A tyrosine on a strand of the tail terminator from Thauera lies among the nonpolar side chains of this target site, where the helices of a 71-residue minibinder meet it.

Target sequence: MAAEPIDFMALEPLLLDRLRAALPAHVHVLAARDLAGLTEGTQLTPAVHVLYRDYRPGRAPASGWEELDQLWLTVIAVRNVSTLSTNEAVRADAGPLMGAVIGALGGWRPDLRGYKPLSLDGAPAAGYRAGFGYFPLGWRAPMRVRAACTGEP

Starting binder sequence: DEESFLKFILVIILSAANNDPEFKKNKESAFDEDFDFGVKIIASAAGIDKKKLKKKKPEFKKIVFEYLEKN

Every structure and every statement about binding here comes from computation, not from experiment. Each trial changes the template, meaning the best design so far, and is compared with it. All changes are in the binder.

## Trial 1

What happens when F8Q in helix 1 is paired with Y67H in helix 4?

Result: The design ranks far worse. Binder Phe8 rests against target His49, Leu51, Val75 and Tyr134, while binder Tyr67 only grazes target Gly41. The variant cannot be placed reliably on the target. Losing the aromatic ring at position 8 is the likelier cause, though the changes are not separated.

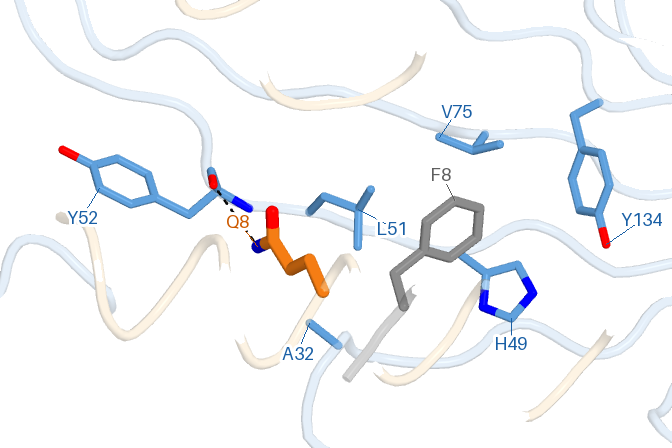
F8Q is shown with the old side chain gray, the new one orange, and target residues including His49, Leu51 and Tyr134 blue. In every panel, a dashed line is a polar contact in that particular model; the text follows the consensus of the predictions, so the two can differ.

## Trial 2

How does I41H in helix 3 fare?

Result: Predicted affinity decreases. Isoleucine lies against target Gly127 and Tyr134, whereas histidine only brushes the target stretch from Ala125 to Gly127. A polar ring probably suits this nonpolar surface poorly.

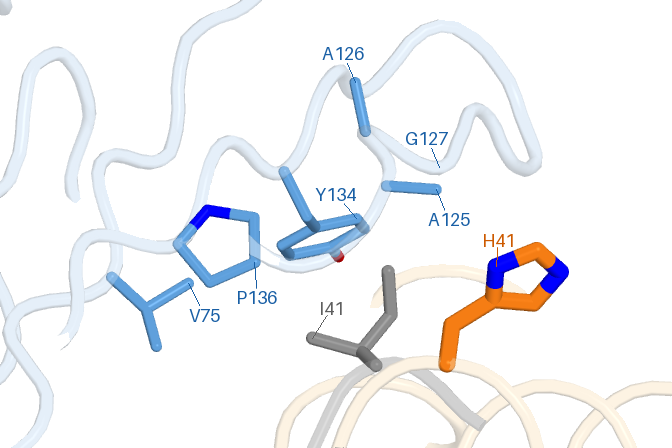
I41H is shown beside target Ala126, Gly127 and Tyr134.

## Trial 3

What do V11A in helix 1 and E33K in helix 3 do together?

Result: The ranking is about the same. Binder position 11 trades contact with target Gln43 for Leu38. The new lysine still touches target Arg129 but loses the glutamate's salt bridge, which suggests that this charge pair is dispensable.

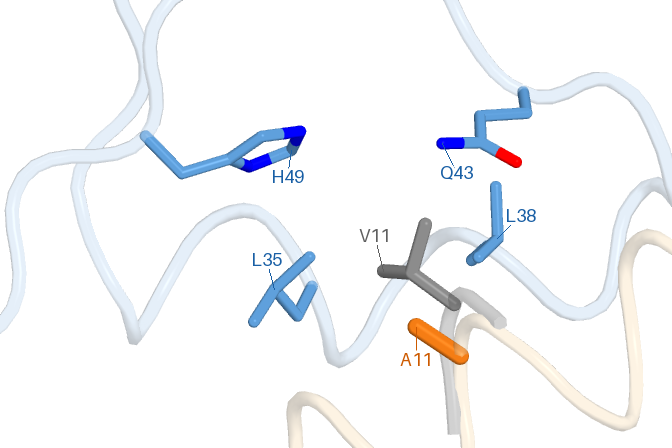
V11A appears with target Leu35, Leu38 and Gln43.

## Trial 4

Does N18T in helix 1 make a difference?

Result: Predicted affinity holds roughly steady. Threonine packs less against target Gly41 than asparagine does, but preserves the hydrogen bond to its backbone, which may be enough here.

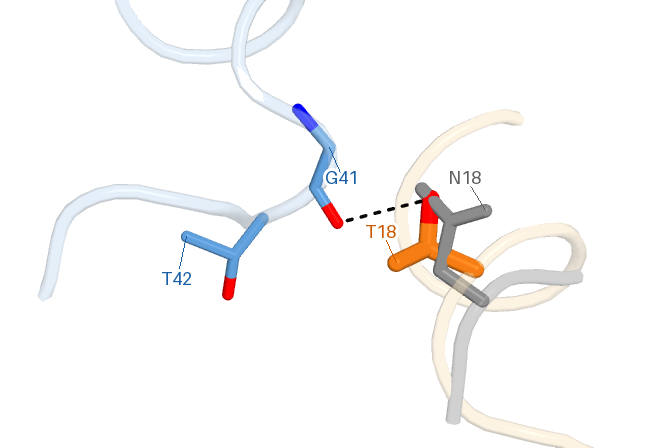
N18T is drawn next to target Gly41 and Thr42.

## Trial 5

What follows from D1F at the binder's N-terminus and F37Y in helix 3?

Result: The pair is expected to reduce affinity. Binder position 1 exchanges backbone hydrogen bonds with target Tyr52 and Arg53 for packing against Tyr52. Binder Tyr37 keeps most of the phenylalanine's contacts and adds hydrogen bonds to the backbone of target Gly127 and Tyr128. The new bonds apparently do not offset the losses, but either change could be responsible.

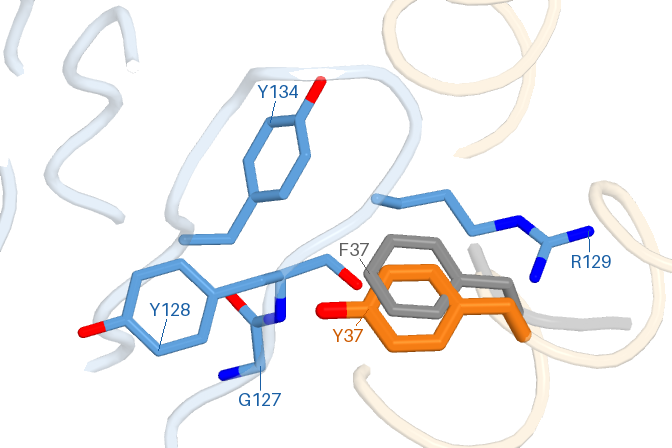
F37Y is shown with target Gly127, Tyr128, Arg129 and Tyr134.

## Trial 6

What does the larger side chain of A30L do in helix 3?

Result: The design ranks about level with the template. Leucine, like alanine, only skims target Arg129, so the added bulk seems to find little to cover.

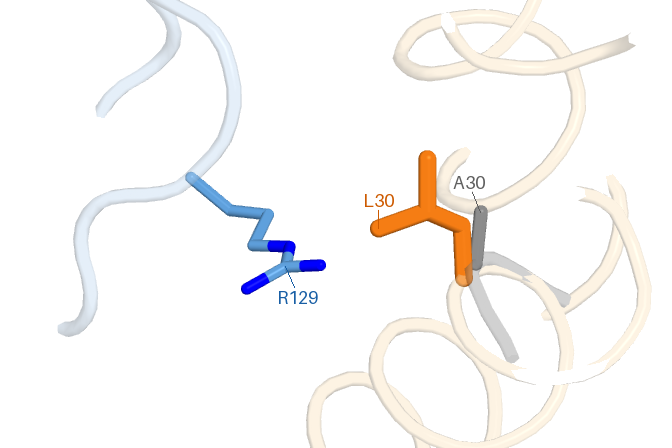
A30L appears near target Arg129.

## Trial 7

How does the interface respond to S15I in helix 1?

Result: This variant is expected to be a weaker binder. Isoleucine keeps the serine's contact with target Phe132 but has no hydroxyl to hydrogen-bond with target Gln43. Binder Asn18 also loses its bond to target Gly41. The position probably favors a small, polar side chain.

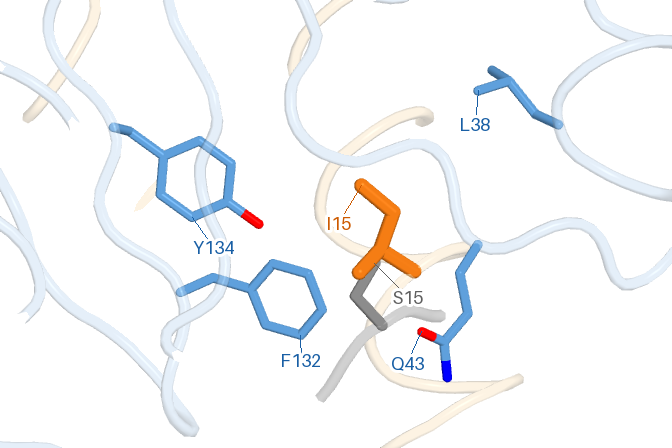
S15I is drawn with target Gln43, Phe132 and Tyr134.

## Trial 8

What comes of reversing a charge in helix 1 with K7D?

Result: Predicted affinity is essentially unchanged. Lysine and aspartate both lie against target Ala32 and Arg33. No salt bridge forms with that arginine, which may be why the charge matters little.

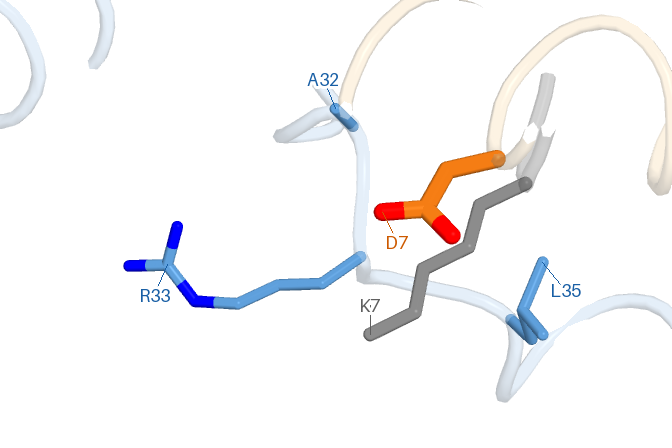
K7D is shown beside target Ala32, Arg33 and Leu35.

## Trial 9

Where do D1W and I41V leave the design?

Result: It ranks worse. Tryptophan hardly reaches target Tyr52 and Arg53, and the backbone hydrogen bonds of binder Asp1 disappear. The shorter valine touches target Pro136 in place of Gly127 and Tyr134. Either loss could account for the decline.

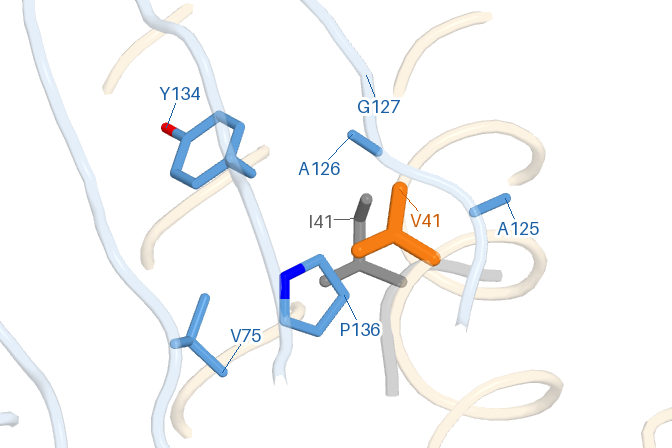
I41V appears with target Gly127, Tyr134 and Pro136.

## Trial 10

What is the effect of A30G with F37L, both in helix 3?

Result: Together they are expected to reduce affinity. Leucine keeps contact with target Gly127 and Arg129 but lacks the ring's reach to Tyr128 and Tyr134. Binder Gly30 makes no lasting target contact, and glycine tends to destabilize helices, so both changes may contribute.

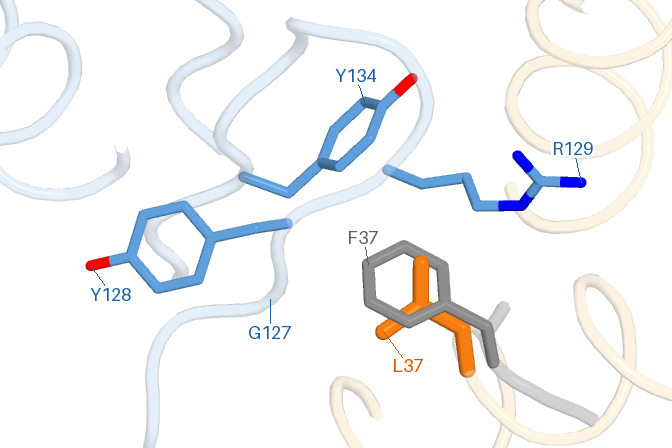
F37L is drawn against target Gly127, Tyr128, Arg129 and Tyr134.

## Trial 11

Does lengthening an acidic side chain in helix 3 with D34E matter?

Result: Predicted affinity decreases. Aspartate and glutamate both lie against target Arg129 and form a salt bridge with it, so the local contacts do not explain the difference. The longer, more flexible chain may be costlier to hold in place.

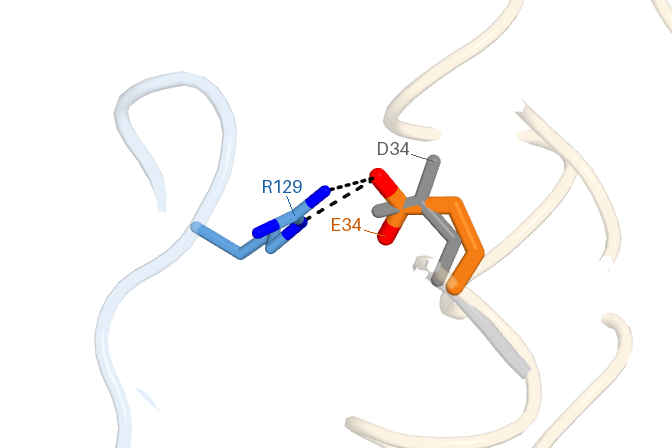
D34E is shown with target Arg129.

## Trial 12

What about D20N, in the loop after helix 1?

Result: The variant ranks worse. Aspartate has only a glancing contact with target Ala130, and asparagine has no consistent one. Binder Val11 also parts from target Gln43, but these small differences offer no clear explanation.

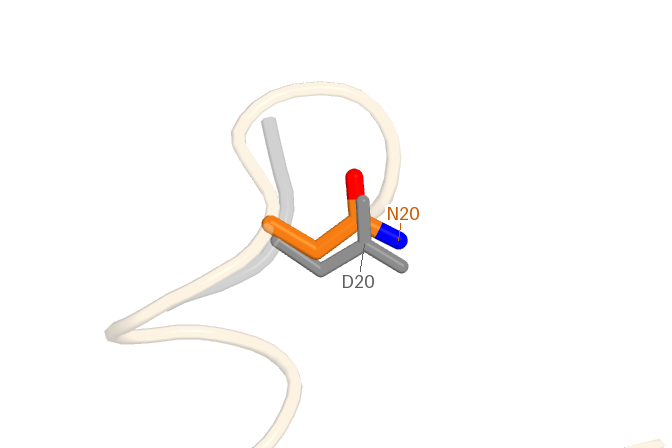
D20N is shown with the old binder laid onto the new pose and no target residue close enough to draw.

## Trial 13

How does an aromatic ring fare in helix 1 with I12Y?

Result: The design is expected to be a much weaker binder. Binder Ile12 sits against target Tyr134, and with tyrosine no dependable arrangement of the complex emerges. The larger side chain may simply lack room.

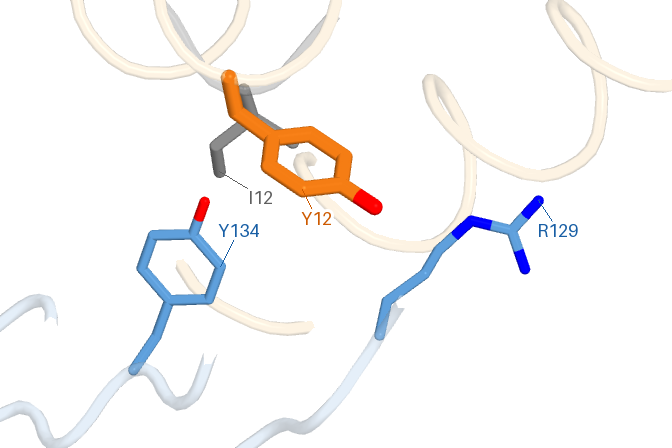
I12Y appears beside target Arg129 and Tyr134.

## Trial 14

What does S4D do near the start of helix 1?

Result: Predicted affinity increases, and S4D enters the template. Serine only grazes target Ala32 and Leu51, while aspartate settles against Ala32. Binder Phe5, Phe8 and Leu10 gain contacts with target Leu51, Leu35 and Thr39, respectively, as binder Lys7 and Leu14 lose others. The benefit may come from a reseating of the helix.

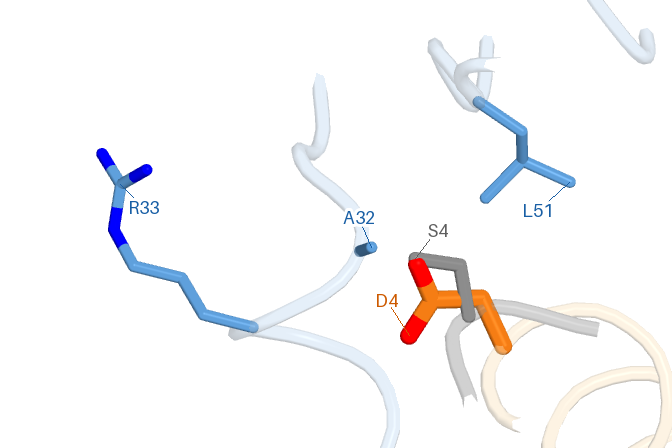
S4D is drawn with target Ala32, Arg33 and Leu51.

## Trial 15

What happens when D34N removes a charge from helix 3?

Result: The design ranks better and becomes the template. Asparagine stays against target Arg129, with a hydrogen bond replacing the salt bridge. Given the decline with glutamate, side-chain length seems to matter more here than negative charge.

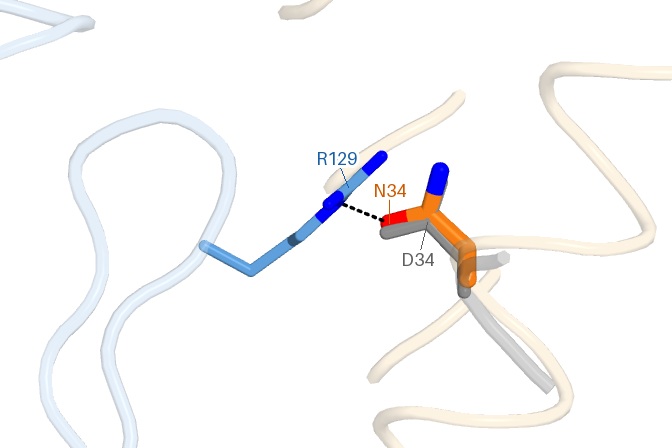
D34N is shown next to target Arg129.

## Trial 16

How do F5L and V11H, both in helix 1, compare with the template?

Result: They rank about the same and are not kept. Leucine retains target Leu51 but loses Arg53 and Leu73. Histidine swaps the valine's contact with target Leu38 for Leu35 and adds a hydrogen bond to Gln43. A loss and a gain may cancel, or both may be minor.

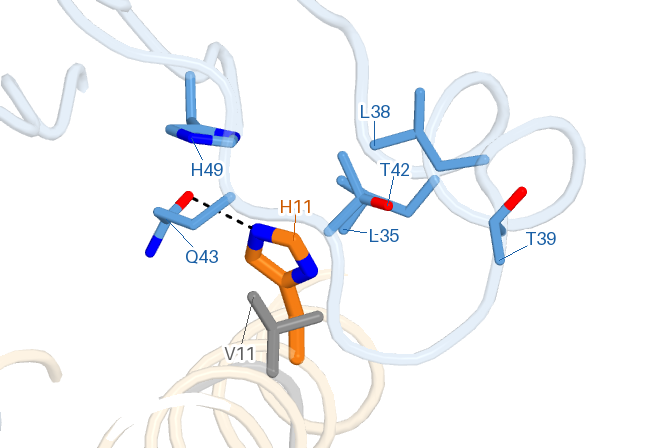
V11H appears among target Leu35, Leu38 and Gln43.

## Trial 17

What comes of combining L14I in helix 1 with I41F in helix 3?

Result: The pair is expected to enhance affinity, and both changes join the template. Binder Ile41, by now touching only target Ala126, gives way to a ring that spans target Val75, Ala126, Gly127, Tyr134 and Pro136. Binder position 14 shifts from target Thr39 to Gly41. The broader nonpolar packing is a plausible cause, although neither change is tested alone.

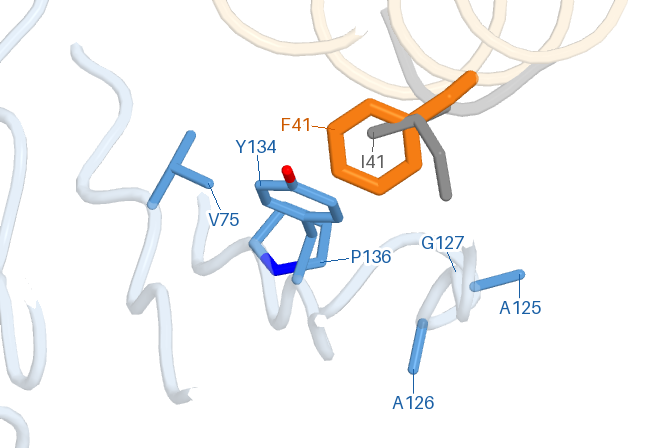
I41F is drawn with target Val75, Ala126, Gly127, Tyr134 and Pro136.

## Trial 18

What do S15V and N18D do to helix 1's side of the interface?

Result: Predicted affinity decreases sharply. Valine stays against target Phe132 but loses the serine's hydrogen bond to target Gln43. Unlike asparagine, aspartate has no side-chain donor, and the bond to the backbone of target Gly41 disappears. Losing these bonds together probably matters, though each change's share is unknown.

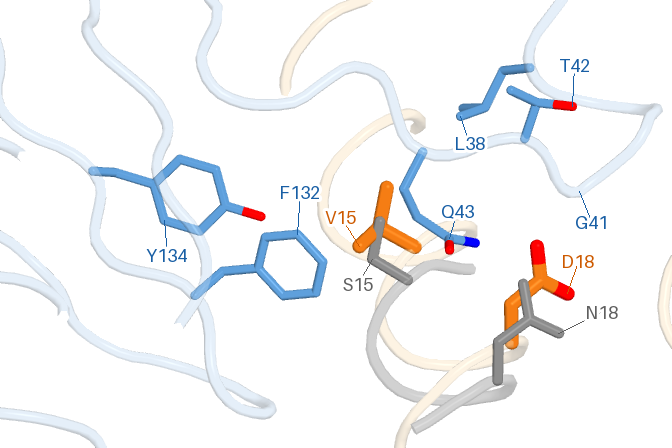
S15V and N18D are shown near target Gly41, Gln43 and Phe132.

## Trial 19

How does F8R in helix 1 fare?

Result: It ranks far worse. Phenylalanine nestles among target Leu35, His49, Val75 and Tyr134. Arginine instead lies against target Ala32 and Leu51, hydrogen-bonding to target His49 and the backbone of target Ala32 and Asp34. As glutamine also hints, a polar side chain seems a poor substitute for the ring.

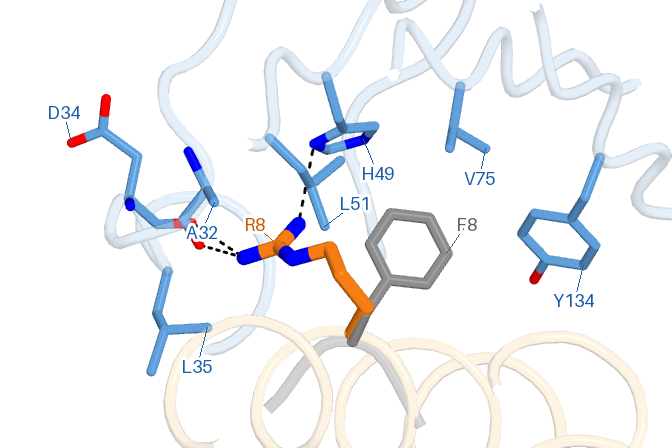
F8R appears with target Ala32, Asp34, His49, Val75 and Tyr134.

## What does this target want from a binder?

The best design comes from trial 17 and carries S4D, L14I, D34N and I41F. It ranks far better than the start, and its interface is predicted with confidence.

Final binder sequence: DEEDFLKFILVIIISAANNDPEFKKNKESAFDENFDFGVKFIASAAGIDKKKLKKKKPEFKKIVFEYLEKN

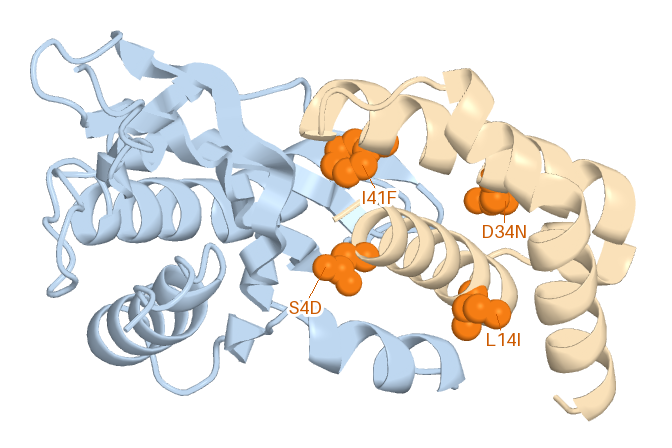
The final complex shows the target in pale blue and the binder in pale orange, with side chains that differ from the start as orange spheres.

The predictions favor a nonpolar core around target Tyr134, built from binder Phe8, Ile12, Phe37 and Phe41. The evidence is most direct at positions 8 and 12, since the phenylalanines at 37 and 41 are tested only in paired changes.

Around that core, they favor compact polar side chains on the binder: Asp4 against target Ala32, Ser15 bonded to target Gln43, Asn34 bonded to target Arg129, and probably a donor such as asparagine or threonine at position 18 for the backbone of target Gly41. Binder Asp20 is preferred to asparagine for unclear reasons, while positions 7, 11, 30 and 33 appear tolerant of the changes tried.

In the binder, the predictions argue against polar or charged residues at position 8, tyrosine at 12, branched nonpolar residues at 15, glutamate at 34, histidine at 41 and possibly large aromatics at 1. Added hydrogen bonds do not appear to make up for lost packing in the core.